Nanobody variants against a GFA family protein

The target was a GFA family protein from Actinomycetota, possibly a single domain of it. All structures and binding effects described here were predicted by computation, and none is an experimental finding.

Target sequence: MSEPFLSVAQCHCTNCKKISGGTGTVNGRVPREAIRVLAGDQLLRTFQPTEGTAKTFCSGCGSNLFGGGWPASKQASVRLSAIDSPVEDKPESHIFVRSAAPWETLPDDGIPRYEVRPSS

Starting nanobody (VHH) sequence: QVQLVESGGGLVQPGGSLRLSCAASGFTFSYADMGWFRQDPGKEREFVAALSSRDGRTAYADSVKGRFTISRDNAKNTLYLQMNNPKPEDTAVYYCARLFFLGLPFGAVLPVYWGQGTQVTVSS

The two are predicted to dock like this:
């Protein structure tokens, strides 16, 4: 596989704003099995919002790590901010922009913006 | 285009030593976290070792701790696996991988590019 992520999007939904403490999350989609937990699985905590997919974070450092229903779902979202090394991948779209905060300015980056997500 | 080319595999006797090399190209090697995986026929690839580019932190599978050492030479764009005191159970195809380390102190990896593999056989 020549690309690390199946897709990359910045999500502006209410849940992503709350868990990031900012404008949302930037997520790379991967197959579930690509994520290999080597140590520290006892530090993983999962939050299941009333609406939306499960979110996984580290209780030892507070980092928001995974979304998209990992580990139960076939695909998962990896938060790009959780990656230690420089990541050159960029969002291909902004999703859930109808929920963008009044205090943020959406970047003038030329990529598609979706009120919810791309049709289909 | 990312390329990872493993070499140095072969036949080794138990208790001996072998050093695997992985020549990397097509990306900025010094920024990349790297690792080694291995695979027996019919099984999934098994984590062996990982090395962070940022701080030199390493992680090892319990089965190889104290026997194998991962290292890199950024000037040569090369990753190494030193295999000391190999056992017949270490017989496998060994794969070099570029990966992402996720979270300190959290030890998760996301392998994103793979080499073609090199066979290591430990005679019994």
């Amino acid at each position: 596989m020549s690309e690390p992520f199946l897709s990359v999007a910045q999500c502006h939904c209410t849940n992503c704003k709350k868990i990031s403490g900012g404008t949302g999350t930037v997520n790379g989609r991967v197959p579930r099995e690509a994520i290999r937990v080597l140590a520290g699985d006892q530090l993983l905590r999962t939050f299941q919002p009333t609406e939306g997919t499960a979110k996984t974070f580290c209780s030892g450092c507070g980092s928001n790590l995974f979304g998209g229903g990992w580990p139960a779902s076939k695909q998962a979202s990896v938060r790009l901010s959780a990656i230690d090394s420089p990541v050159e991948d960029k969002p291909e779209s902004h999703i859930f922009v109808r929920s963008a905060a009044p205090w943020e300015t959406l970047p003038d980056d030329g990529i598609p913006r979706y009120e919810v997500r791309p049709s289909s | 285009q990312v390329q990872l080319v493993e070499s140095g595999g072969g036949l080794v006797q138990p208790g001996g030593s072998l050093r695997l090399s992985c020549a990397a190209s097509g990306f900025t090697f010094s920024y990349a976290d790297m690792g080694w995986f291995r695979q027996d026929p019919g099984k999934e690839r098994e984590f062996v070792a990982a090395l962070s580019s940022r701080d030199g932190r390493t992680a090892y599978a319990d089965s190889v701790k104290g026997r194998f050492t991962i290292s890199r030479d950024n000037a040569k764009n090369t990753l190494y696996l030193q295999m000391n005191n190999p056992k017949p159970e270490d017989t496998a195809v060994y794969y070099c991988a570029r990966l992402f380390f996720l979270g300190l102190p959290f030890g998760a990896v996301l392998p994103v590019y793979w080499g073609q593999g090199t066979q290591v056989t430990v005679s019994s």

The site took in the target's A34 to A39 stretch, mostly strand, a nonpolar surface around L65 and F66, the loop from I83 to D89, and P4 and F5 near the N-terminus. The nanobody approached it mainly through CDR3, which held every edited position except 53. Numbering runs sequentially along each chain and follows no antibody scheme. Edits always refer to the binder.

1. L102->F + F106->W ranked about level with the starting design. F102 kept the leucine's contacts with target F66, A82 and I83 and also reached V78. F106 had lain against target V37, G40, L44, L65 and F66, whereas W106 only grazed A39. The larger rings brought no net gain, and neither was kept.

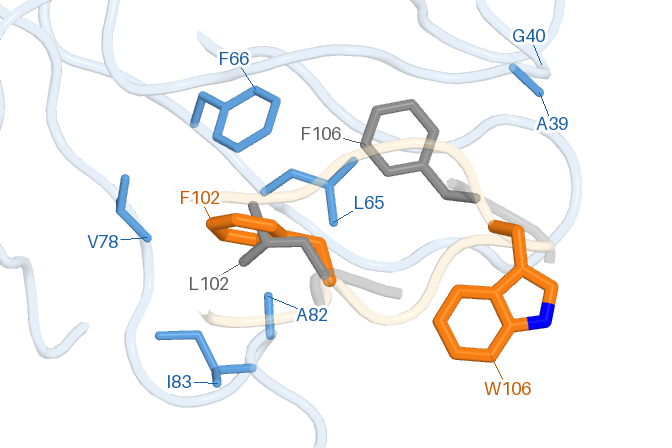
L102->F + F106->W near target A39, F66, V78 and I83, with old side chains gray, new ones orange and target residues blue. These views use one predicted model apiece and draw its polar contacts as dashes; the text goes by what most predictions agree on, which may be fewer bonds.

2. For F106->R, the predicted effect was neutral. Arginine gave up the ring's nonpolar contacts and merely brushed target A39, while binder F101 picked up target D84 and binder A108 met target V37. Those gains may have compensated, but the edit was not retained.

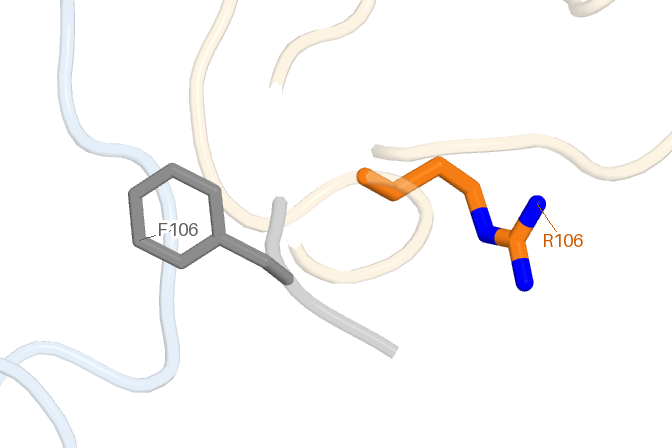
F106->R, with the old binder laid onto the new pose and no target residue close enough to draw.

3. L102->E was expected to be a weaker binder than the starting design. Glutamate still touched target F66 and A82 but lost I83. A carboxylate is costly to strip of water, and this greasy patch probably offered it nothing in return.

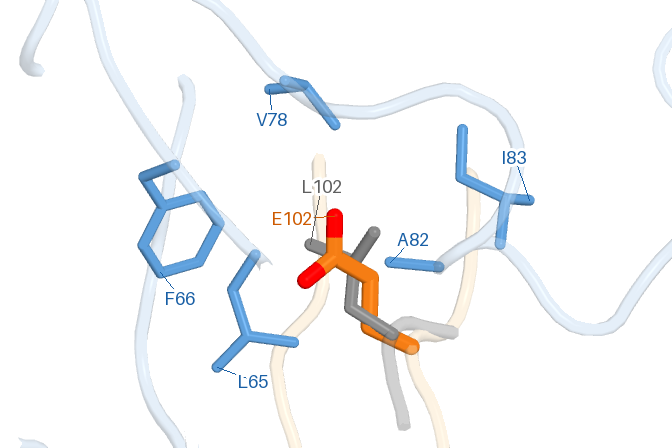
L102->E beside target F66, A82 and I83.

4. S53->N, in CDR2, left the ranking essentially unchanged and was set aside. Serine had only skimmed target S85, and asparagine found no lasting partner, as might be expected at the edge of an interface.

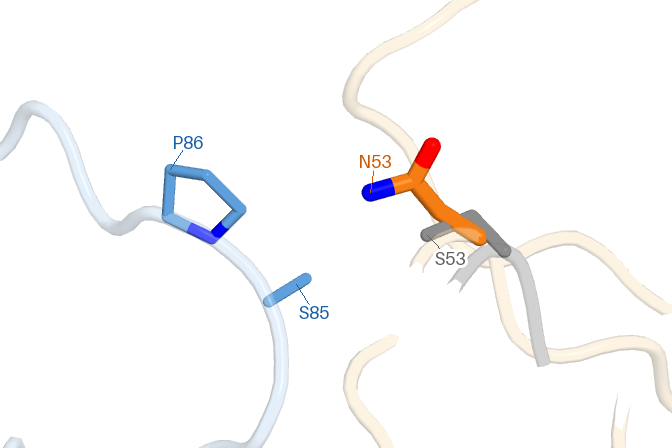
S53->N near target S85 and P86.

5. L102->R + L110->S ranked worse. No reliable pose emerged, so the new contacts could not be read. The leucines had covered nonpolar surface, L102 at target F66, A82 and I83, and L110 at target V30 and A34. Polar replacements plausibly suited those surfaces poorly, though the blame could not be divided between them.

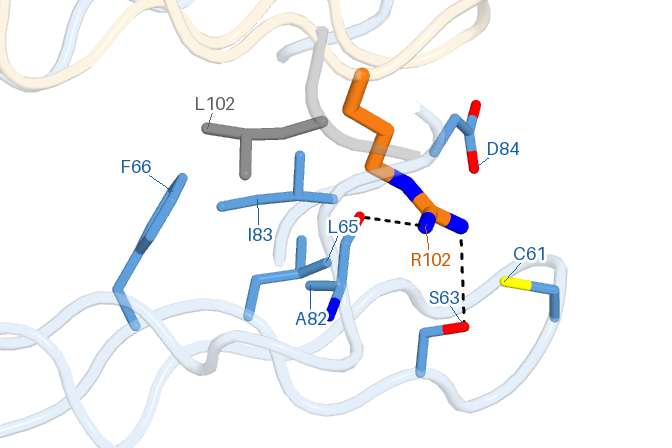
L102->R near target F66, A82, I83 and D84.

6. V109->D was predicted to destabilize the complex, and its pose was too uncertain to interpret. Valine had formed a backbone hydrogen bond with target R36 while resting against R36 and L38. An acid might seem a natural partner for that arginine, but the result suggested that nonpolar contact and a strand-favoring residue mattered more.

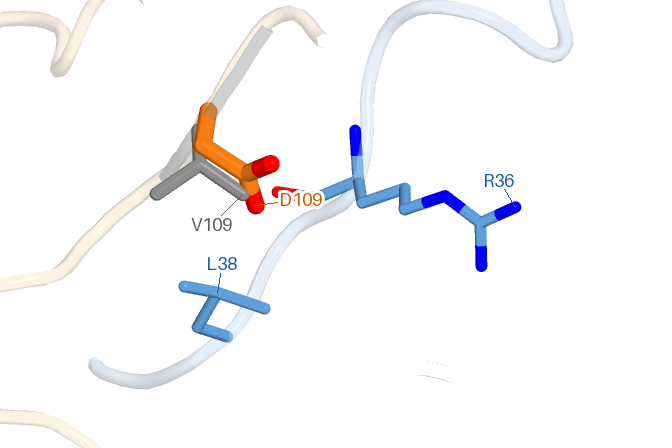
V109->D beside target R36 and L38.

7. S53->G + A108->S made no clear difference to the ranking. G53 had no steady contact, and S108, like the alanine, only skirted target R36, V37 and L38, now grazing F66 too. Both small substitutions appeared tolerated, and neither was carried forward.

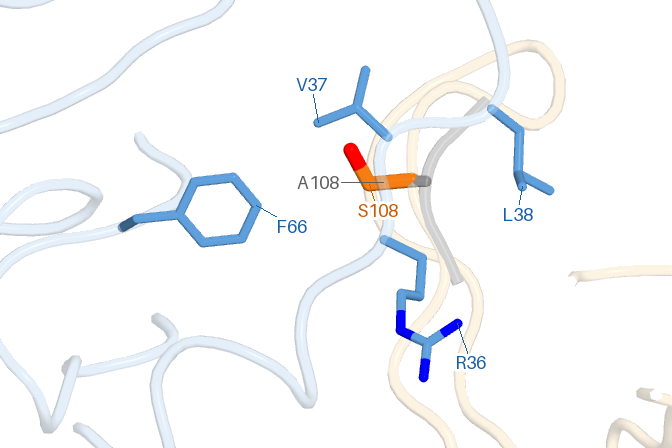
A108->S near target R36, V37, L38 and F66.

8. With F100->Y + V112->D, the predicted effect was again neutral. Y100 preserved the ring's contacts with target F5, I83 and V87, added P4, and hydrogen-bonded to D89. D112 stayed against target P4 but placed a negative charge near target E3. Repulsion may have cancelled a benefit from the tyrosine, although the pair could not establish that. The starting design stood.

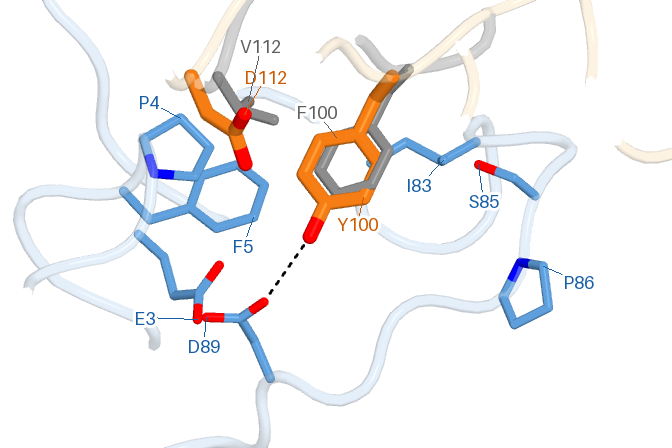
F100->Y + V112->D among target E3, P4, F5, I83 and D89.

9. L110->Y + Y113->E ranked about the same as the start and was not adopted. Y110 retained target V30 and A34, extended to P4 and F5, and hydrogen-bonded to the P4 backbone. E113 only grazed target S2, where tyrosine had loosely skimmed M1 through P4. Binder L102, P105 and F106 each lost some packing, perhaps offsetting the gains.

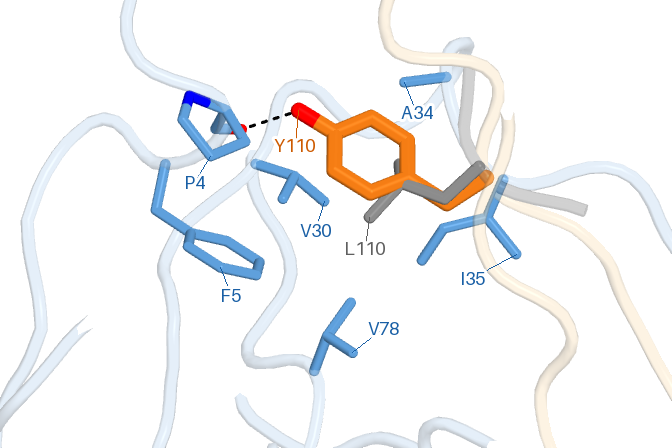
L110->Y near target P4, F5, V30 and A34.

10. P111->I was predicted to stabilize the complex and became the best design so far. Proline had hardly touched target A34 and R36, whereas isoleucine packed against A34 and formed a backbone hydrogen bond with it. Proline has no amide hydrogen to donate, so replacing it probably let CDR3 extend its pairing along the target backbone. Some packing was lost at binder F100, L102 and F106, without erasing the advantage.

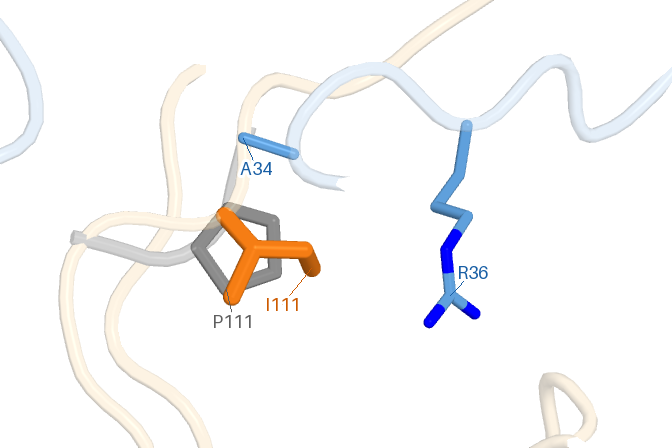
P111->I beside target A34 and R36.

11. Added to that design, F100->Y + G107->F had a positive predicted effect, and both edits were carried forward. Y100 reached target P4 as well as I83 and V87. F107 kept the glycine's backbone hydrogen bonds with target L38 and A39 and laid a ring against L38. Binder D33 gained a hydrogen bond to target S85, while binder R57 lost a salt bridge with target D84. Broader packing was a plausible cause, but neither edit was tested alone.

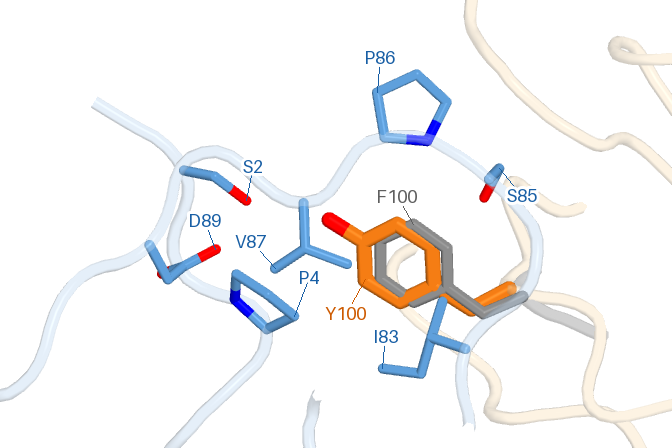
F100->Y near target P4, I83, V87 and D89.

12. L110->M ranked level with the best design so far and was dropped. Methionine held target F5 and V30 and traded A34 for P4, while binder D33 lost its bond to target S85. The flexible nonpolar chain seemed to redistribute contacts without improving the fit.

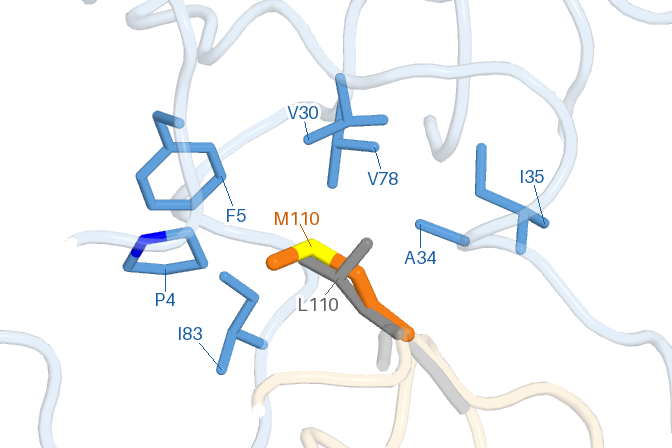
L110->M among target P4, F5, V30 and A34.

13. L102->I + G103->E was expected to be a stronger binder, and it became the best design so far. I102 covered the same target residues as leucine: F66, A82 and I83. Glycine had scarcely met target D84, but E103 made a hydrogen bond to it involving the backbone, despite their neighboring negative charges. Binder Y100 gained packing against target S85, and binder F101 a backbone hydrogen bond to it. The pair may have settled CDR3 into a better shape, though neither edit could be credited separately.

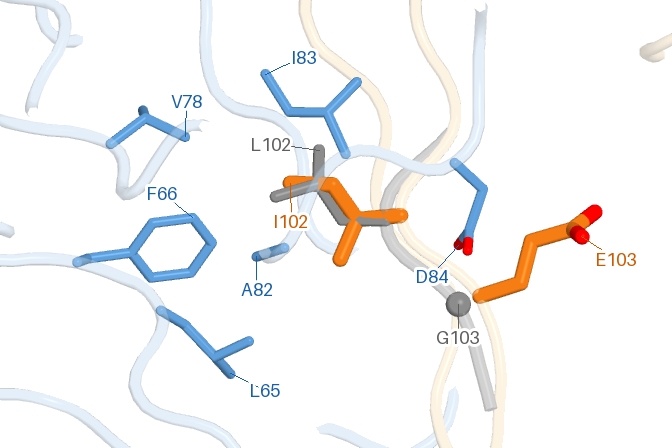
L102->I + G103->E near target F66, A82, I83 and D84.

14. F106->G + A108->V ranked far worse than the best design so far. Removing the ring ended its packing against target G40, L44, C58 and L65, while V108 touched target V37 just as alanine had. Binder Y100 and F101 also lost their hold on target S85. Since tryptophan and arginine had been tolerated at 106 in the starting design, lost packing alone was an incomplete explanation. Glycine's flexibility or the bulkier valine may have contributed.

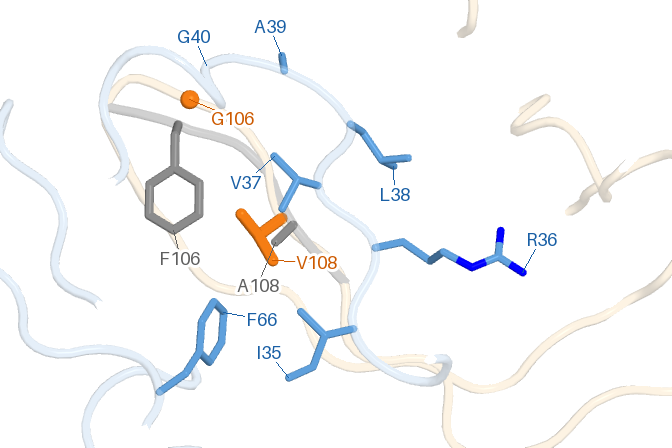
F106->G + A108->V near target V37, A39, G40 and F66.

15. The predicted effect of F101->M + A108->V was negative. F101 had made backbone hydrogen bonds to target D84 and S85, but M101 only brushed I83 and D84. V108 again added no partner beyond target V37. The ring may have helped position the backbone, although valine, shared with the previous variant, was also a possible cause.

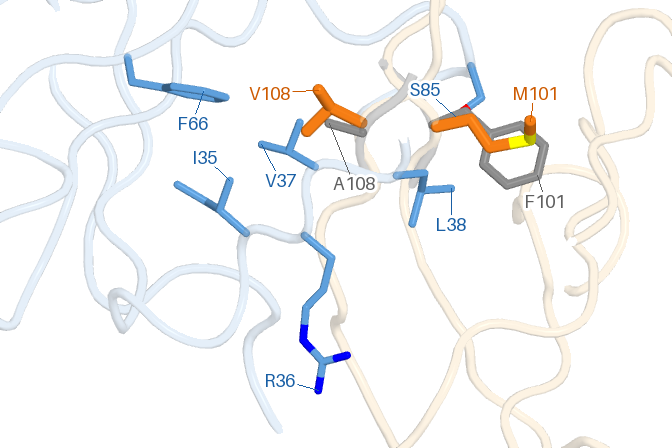
F101->M + A108->V near target R36, V37, F66 and S85.

16. V109->I was expected to be a much weaker binder than the best design so far. Isoleucine kept both the backbone bond to target R36 and the packing against R36 and L38, so its own contacts did not explain the drop. Binder Y100 and L110 lost target P4, and L110 shifted from target I35 toward V30 and A34. The extra carbon may have displaced neighboring parts of the loop.

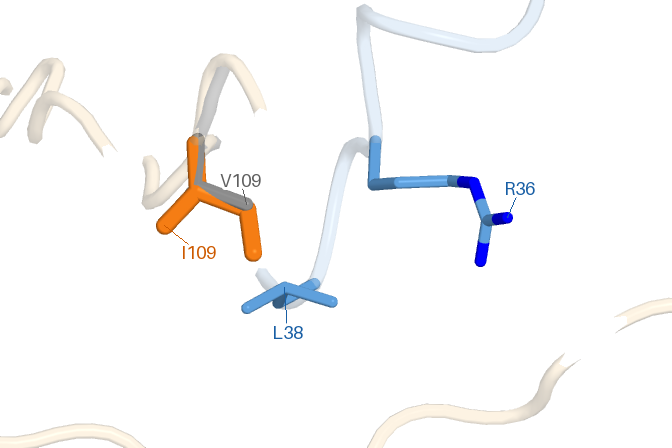
V109->I beside target R36 and L38.

17. F107->G + V109->I was predicted to destabilize the complex severely. G107 maintained the backbone bonds with target L38 and A39 but lost the ring's packing on L38, and I109 again made the same contacts as valine. Removing the nearby ring did not rescue the isoleucine. Because V109->I alone had already been very costly, the ring's own value remained uncertain.

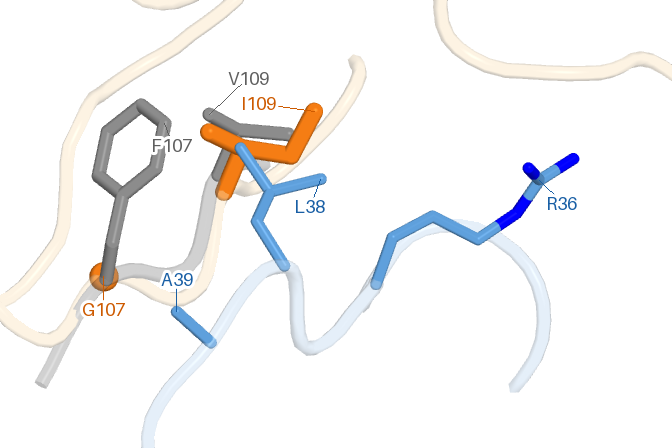
F107->G + V109->I near target R36, L38 and A39.

The best design overall was variant 13, carrying F100->Y + L102->I + G103->E + G107->F + P111->I. It ranked far better than the start, and its interface was predicted with confidence.

Final sequence: QVQLVESGGGLVQPGGSLRLSCAASGFTFSYADMGWFRQDPGKEREFVAALSSRDGRTAYADSVKGRFTISRDNAKNTLYLQMNNPKPEDTAVYYCARLYFIELPFFAVLIVYWGQGTQVTVSS

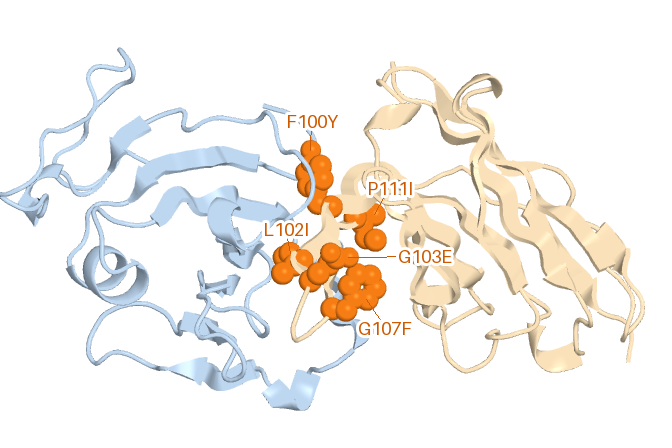
The whole final complex, with the target pale blue, the binder pale orange and side chains that differ from the start as orange spheres.

For this target, the predictions favored a CDR3 that paired its backbone with the target's A34 to A39 stretch through binder positions 107, 109 and 111. They favored valine at 109 and isoleucine over proline at 111, the only gain traced to a single edit. A second anchor joined binder F101 and E103 to target D84 and S85, though the value of the charge at 103 was not established.

Around those bonds, the predictions favored largely nonpolar side chains: a branched aliphatic residue at 102 against target F66, A82 and I83, tyrosine at 100 toward target P4 and V87, and phenylalanine at 107 over target L38, all supported by paired edits. Position 110 accepted leucine, methionine or tyrosine, and 53 mattered little. The predictions argued against charge at 102 and against aspartate or even isoleucine at 109. Less certainly, they favored keeping the rings at 101 and 106, a small residue at 108, and more bulk than serine at 110.